Substitutions in a nanobody against a Pseudomonadota (S)-ureidoglycine aminohydrolase cupin domain-containing protein

Target sequence: MTDFQTFAHLASIDLGEPEPKPTSISGDQFEASTTLWTSPDGALEVGVWECTPGRFTASRETNSETCHIVSGRVSLHGPDGRSEDVGPGEMLVLPKGWKGEWTIHEKTRKLYILHFEA

Starting nanobody, numbered sequentially along its chain: EVQLVESGGGLVKPGGSLRLSCAASGFTHIIDEMAWFRQAPGKEREFVSAILYNGYAMYADSVKGRFTISRDNAKNSLYLQMNSLRAEDTAVYYCAALSNYYSDGLFHYWGQGTLVTVSS

Predicted complex (target, then binder):
Amino acid sequence: MTDFQTFAHLASIDLGEPEPKPTSISGDQFEASTTLWTSPDGALEVGVWECTPGRFTASRETNSETCHIVSGRVSLHGPDGRSEDVGPGEMLVLPKGWKGEWTIHEKTRKLYILHFEA
Amino acid sequence: EVQLVESGGGLVKPGGSLRLSCAASGFTHIIDEMAWFRQAPGKEREFVSAILYNGYAMYADSVKGRFTISRDNAKNSLYLQMNSLRAEDTAVYYCAALSNYYSDGLFHYWGQGTLVTVSS
């Protein structure tokens, strides 16, 4: 039998104890996350992440990331100097190969989907 | 503390083979992805191959069909079988690891590297 899965209460799912964020470049950031689902072939991962205010570097070397902002507000800073804010109810896509930075303006929680491409 | 230690580099003739190993220890989260990168003199570090916790493997086009990546999750060990080696494979090979926990896509942990020289 083929079964669906559901995940309720994304805004309040327990992510465990926050830890210092290694790639933070300002703001003494803390983060936590949990994986909700991984596809059978491992090429897709879905999870929830939360981070405190500050700025950090990010890179999508082997995958792309699609995010829905559950709460909070962020800015994305791209390699060409473009920046854009993303808030609750909005989504963003970081394609494979993207490099840049995130600013977390207030404690932010996101639903993320990682896609690993061969 | 987190450690990645590579071994298995050396001098080999074109067409030959080498097997690289990397032992990982000290992690507090699942290592979701382990990878090999390489850096030739005067060049930027480049992606070679990566493998996810469940065995899903990825390869740079330049090594497909010649290199095989594998990992042993019980030992937290990473391997790279390199066959049909060419002069352009000469580089320092680095083991790297990341956890999706940090959600930034960066490989947070790196080894010291092991030198592979392919030369007549």

All structures and outcomes here are computed predictions, and none has been tested experimentally.

1. Problem: Binder E33, in CDR1, hydrogen-bonds to target T62 and rests against it. Does E33Y weaken the predicted interaction? Solution: Yes, it weakens it greatly. No reliable binding pose emerges, so it is only an inference that the ring is too bulky beside target T62.

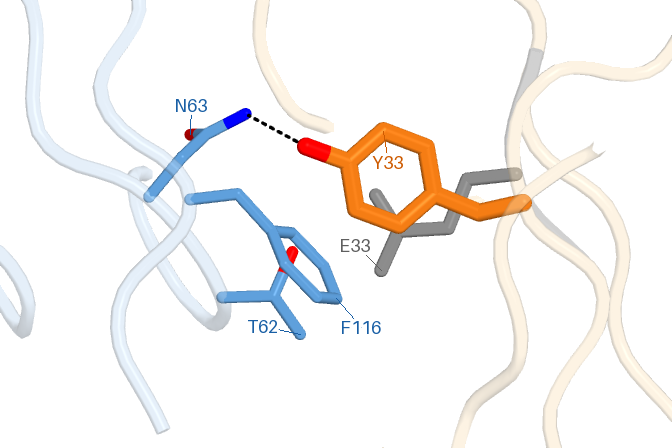
E33Y, with the old side chain gray, the new one orange, and target T62, N63 and F116 blue. Dashes in these pictures mark polar contacts in a single prediction; a bond that most other predictions lack is treated as absent in the text.

2. Problem: Binder Y101, in CDR3, lies against target E19, E31, A32 and S33, with hydrogen bonds to the E17 and E31 backbones and from its own backbone to S33. Can Y101F be regarded as beneficial for engaging the target? Solution: No, it is predicted to be detrimental. The pose becomes uncertain, plausibly because phenylalanine lacks the hydroxyl that bonds to the target backbone.

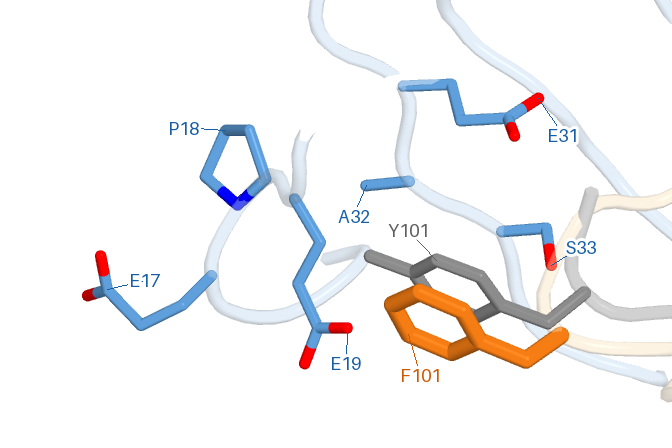
Y101F beside target E17, E19, E31 and S33.

3. Problem: E33T puts a short, neutral side chain at the binder's contact with target T62. Is this variant expected to bind worse? Solution: Yes, worse. Its contacts cannot be assigned reliably, but threonine may be too short to keep the hydrogen bond.

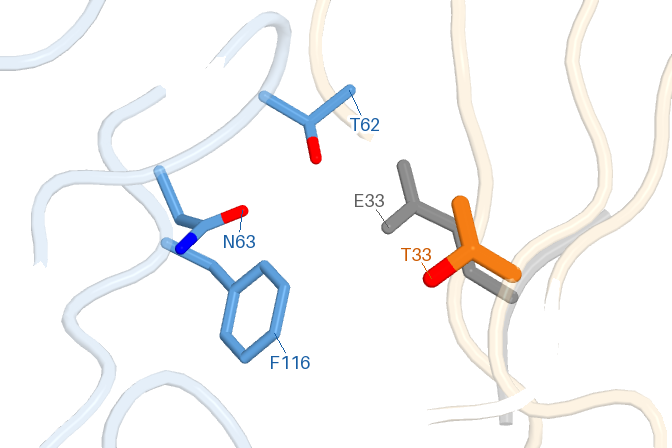
E33T beside target T62, N63 and F116.

4. Problem: E33D shortens the binder side chain touching target T62 while keeping its charge. Does it weaken the modelled interaction? Solution: No, the interaction is essentially unaffected, and the starting sequence remains the working design. Binder D33 still hydrogen-bonds to target T62 and also touches F116, suggesting that either carboxylate can serve here. Binder N54 gains a bond to the target D41 backbone, while binder F47 leaves target T62.

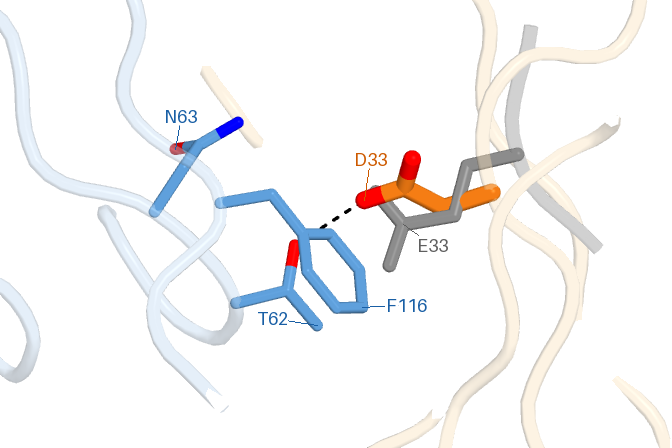
E33D beside target T62, N63 and F116.

5. Problem: Binder G105, in CDR3, only grazes target S59 and R60. Can G105S be regarded as beneficial? Solution: Yes, it is predicted to be beneficial and joins the working design. The serine hydrogen-bonds to target N63 and pairs backbone to backbone with S59. Binder Y101 replaces N100 as the partner of target E45, and binder D32 no longer sits near that like charge. The gain may therefore reflect a resettling of the loop as well as serine's own bonds.

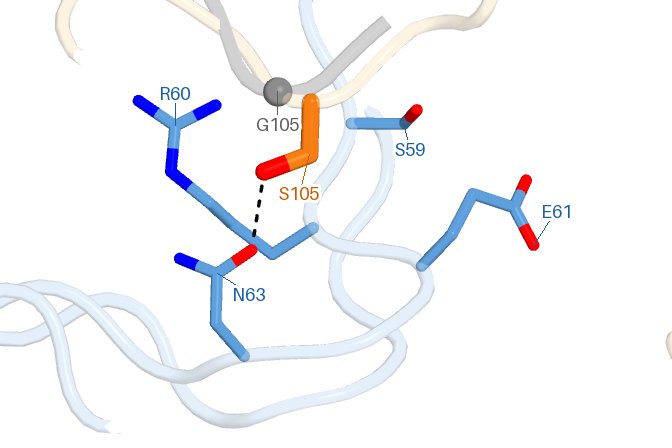
G105S beside target S59, R60 and N63.

6. Problem: In the working design, CDR2 residues L52 and Y56 meet target F116, and Y56 also covers target G42 and A43. CDR3 residue Y102 now rests on target S33, W49 and Y112. Is L52F+Y56N+Y102G expected to bind worse? Solution: Yes, far worse. No dependable pose is found. Removing two tyrosine rings probably costs packing, though no single substitution can be blamed.

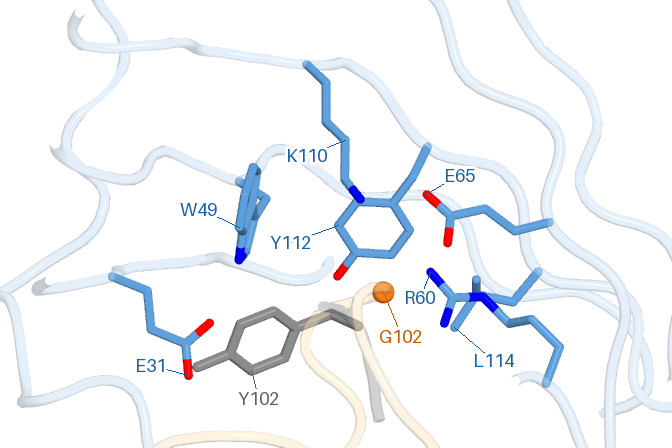
Y102G beside target E31, W49 and Y112.

7. Problem: Binder Y56 covers target G42, A43 and F116, binder A57 brushes target A118, and binder M58 lies across target T62 and F116 through A118. Does Y56V+A57Y+M58H weaken the predicted interaction? Solution: Yes, severely. The new contacts are uncertain, but valine and histidine may cover the patch around target F116 less well than a broad ring and a flexible methionine.

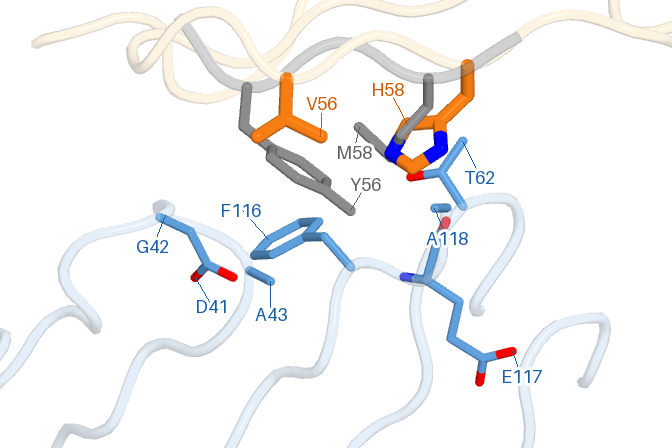
M58H and Y56V beside target A43, T62, F116 and A118.

8. Problem: Binder L52, Y56 and Y101 all touch target F116, and the last also meets target L114 and hydrogen-bonds to E45. Can L52I+Y56T+Y101I be regarded as beneficial? Solution: No, it is predicted to be strongly detrimental. The binder cannot be placed reliably. All three replacements branch close to the backbone, and together they may lack the reach and shape to enclose target F116.

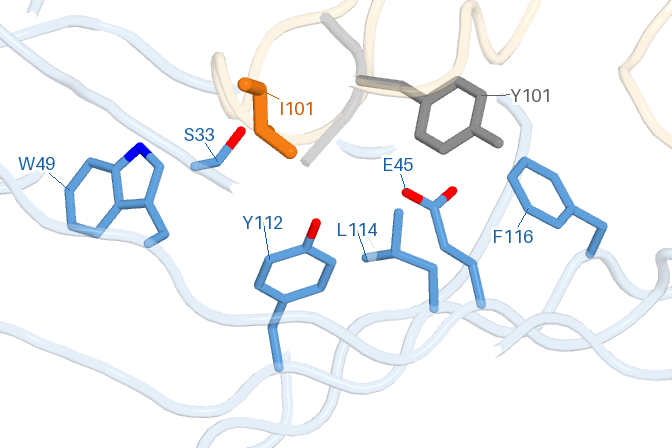
Y101I beside target E45, L114 and F116.

9. Problem: Binder A50 skims target T62, binder L52 touches target F116, and binder S105 bonds to target S59 and N63. Is A50Y+L52Y+S105N expected to bind worse? Solution: Yes, much worse. There is no trustworthy pose to inspect, but every side chain grows, so crowding is a plausible cause.

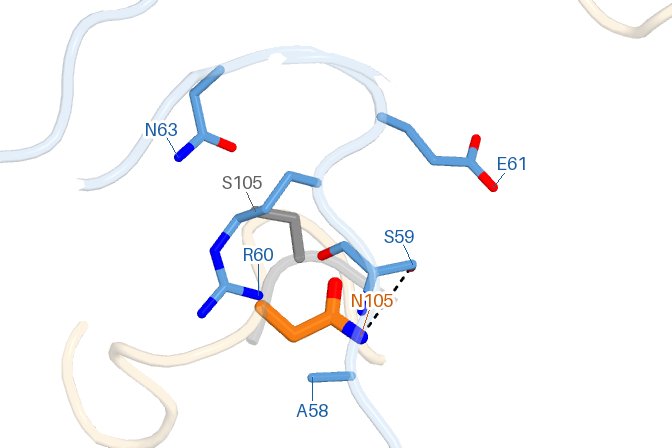
S105N beside target S59, R60 and N63.

10. Problem: In CDR3, Y101 contacts target E45, L114 and F116; binder Y102 contacts target S33, W49 and Y112; and binder H108 contacts target P22 and T23. Does Y101T+Y102D+H108D weaken the computed interaction? Solution: Yes, it weakens it. Binder T101 and D102 hardly reach the target, and D108 keeps only target P22. Lost aromatic packing and added negative charge near target E45 are likely contributors.

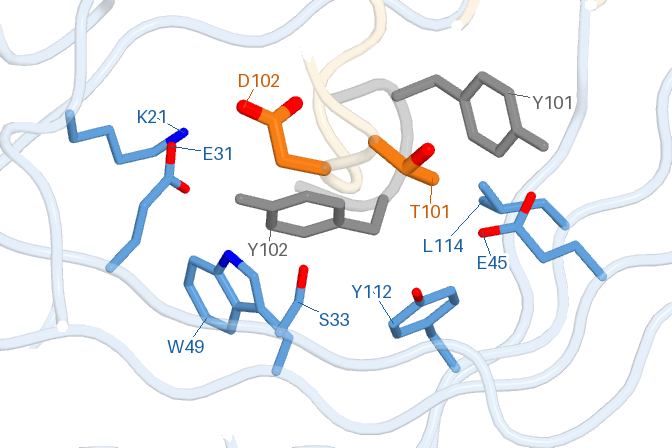
Y102D and Y101T beside target E45, W49, Y112 and L114.

11. Problem: Binder E33 still hydrogen-bonds to target T62 in the working design, which carries G105S. Can E33D be regarded as beneficial in this setting? Solution: No, it is predicted to be highly detrimental. No convincing pose remains, and the contacts do not explain the contrast with step 4. A substitution tolerated in one sequence need not be tolerated in a close relative.

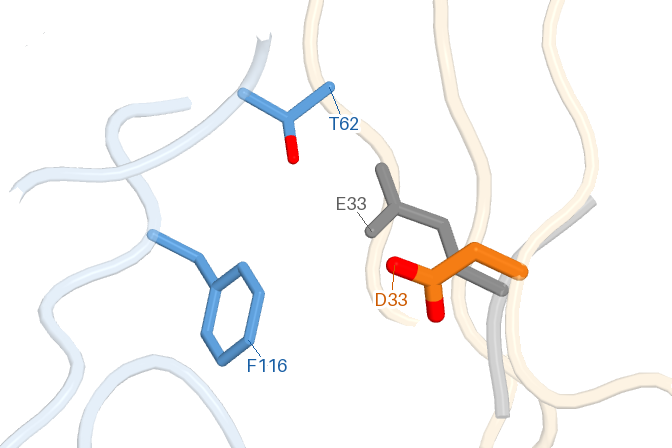
E33D beside target T62 and F116.

12. Problem: CDR1 residue H29 hydrogen-bonds to target E19, binder Y56 covers target G42, A43 and F116, and binder S105 bonds to target S59 and N63. Is H29Y+Y56R+S105Y expected to bind worse? Solution: Yes, worse. Binder R56 gains a salt bridge to target D41 and a bond to the F116 backbone. However, binder Y29 makes no lasting contact, and Y105 trades serine's bonds for contact with target L114. Binder Y101 and Y102 lose target L114 and W49, respectively. Together, the losses apparently outweigh the gains.

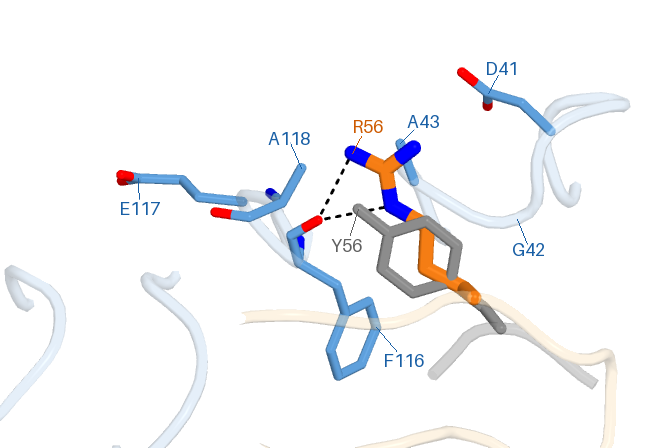
Y56R beside target D41, G42, A43 and F116.

13. Problem: Binder Y53, in CDR2, has no stable target contact, Y102 rests on target S33, W49 and Y112, and binder S105 bonds to target S59 and N63. Does Y53R+Y102R+S105G weaken the predicted interaction? Solution: No, the interaction tightens greatly, and all three substitutions enter the working design, reversing step 5. Binder R102 forms a salt bridge with target E45 and hydrogen bonds to T35 and Y112, while lying against S33 and Y112. Binder D104 now bonds through its backbone to target S59 and R60, which the restored glycine only brushes. Binder R53 finds no steady partner. R102, with its long reach and complementary charge, is the likeliest contributor, although no variant isolates it.

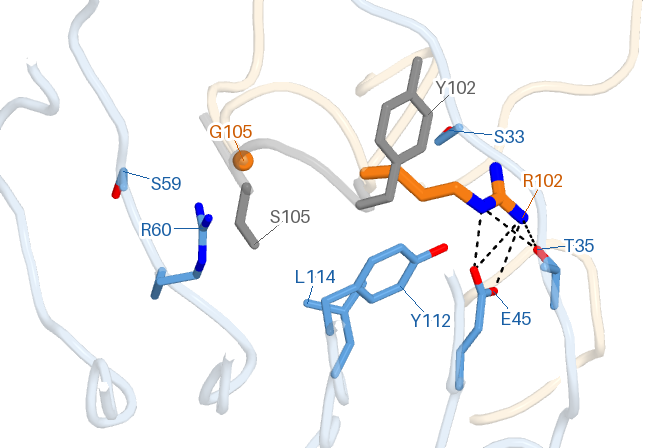
Y102R and S105G beside target T35, E45, S59 and Y112.

14. Problem: Binder R102 bonds to target T35, E45 and Y112, binder G105 grazes target S59 and R60, and binder F107 skims target E61. Can R102G+G105D+F107I be regarded as beneficial? Solution: No, it is predicted to be very detrimental. None of the new residues makes substantial contact, and binder Y101 loses its hydrogen bond to target E45. Losing both bonds to that acid probably matters, despite a new salt bridge from binder D104 to target K21.

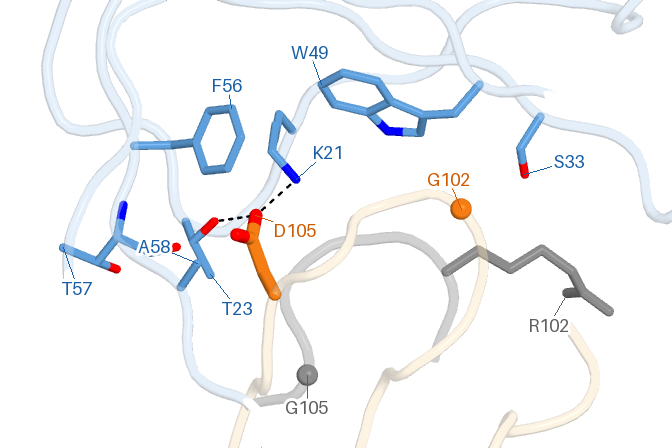
G105D and R102G beside target K21, S33, W49 and A58.

15. Problem: Binder R102 pairs with target E45, binder S103 hydrogen-bonds to target K21 and E31, and binder L106 lies on target T23, T57 and S59. Is R102D+S103A+L106D expected to bind worse? Solution: Yes, far worse. Binder D102 merely grazes target W49, and binder A103 rests on that ring without serine's bonds. Binder D106 gains hydrogen bonds to target T57 and S59, but these seemingly cannot offset the lost bonds and the charge reversal near target E45.

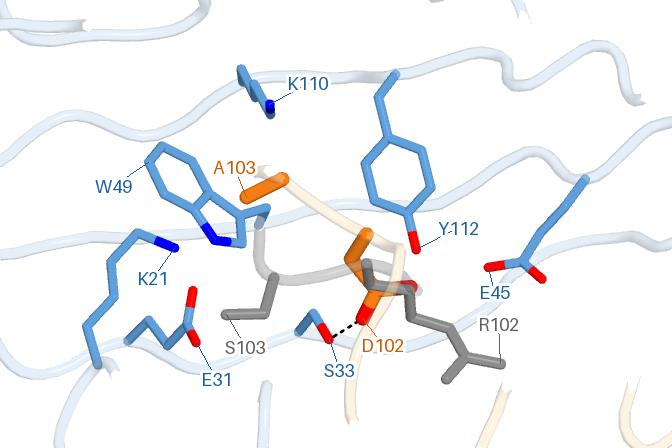
R102D and S103A beside target K21, E31, E45 and W49.

16. Problem: Binder R102 bonds to target T35, E45 and Y112, binder D104 bonds to target T23, S59 and R60, and binder H108 touches target P22. Does R102N+D104Q+H108R weaken the modelled interaction? Solution: Yes, sharply. Binder N102 retains only a hydrogen bond to target Y112, while binder Q104 and R108 simply touch target P22. The likely cost is the joint loss of the salt bridge and the aspartate's hydrogen bonds.

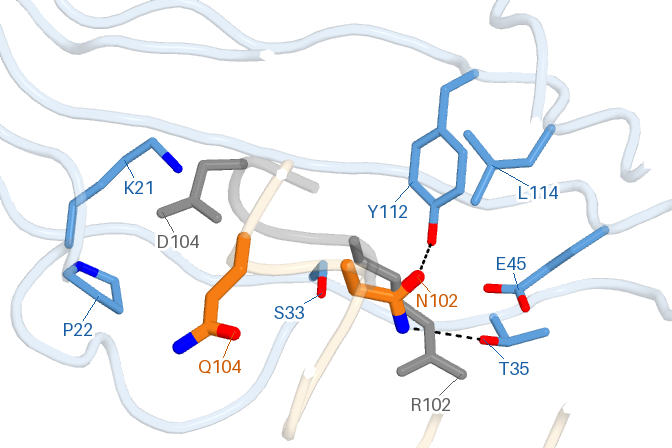
D104Q and R102N beside target P22, T35, E45 and Y112.

The best design overall comes from step 13. It differs from the start by Y53R+Y102R and is predicted to bind far better, with a confidently modelled interface.

Final sequence: EVQLVESGGGLVKPGGSLRLSCAASGFTHIIDEMAWFRQAPGKEREFVSAILRNGYAMYADSVKGRFTISRDNAKNSLYLQMNSLRAEDTAVYYCAALSNYRSDGLFHYWGQGTLVTVSS

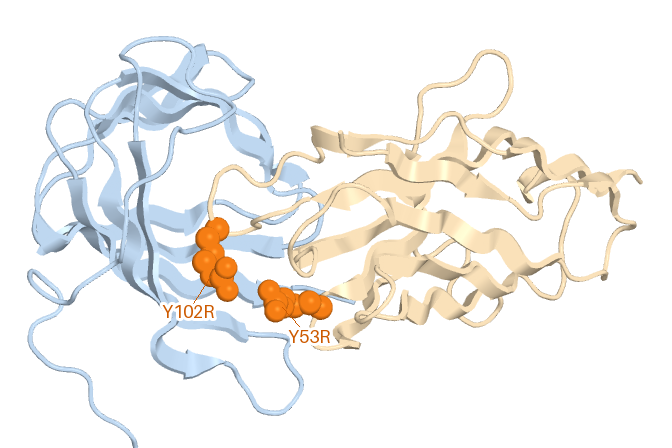
The final complex, with the target pale blue, the binder pale orange, and the Y53R and Y102R side chains as orange spheres.

Against this target, the predictions favor a long, positive side chain at binder position 102 that reaches target E45, T35 and Y112. Beside it they favor Y101, whose hydroxyl bonds to target E45 while its ring covers L114 and F116. Short polar residues at binder positions 103 and 104 supply hydrogen bonds to target K21, T23, E31, S59 and R60, and binder position 105 does best with glycine or serine. They also favor hydrophobic and aromatic packing by binder L52, Y56 and M58 around target F116, and glutamate at binder position 33 facing target T62.

The predictions disfavor short or acidic residues at binder position 102, removal of the tyrosines at 56 and 101, and added bulk at 33, 50 or 52. Much of this evidence comes from combined substitutions, so it supports these groups of contacts more firmly than any one residue.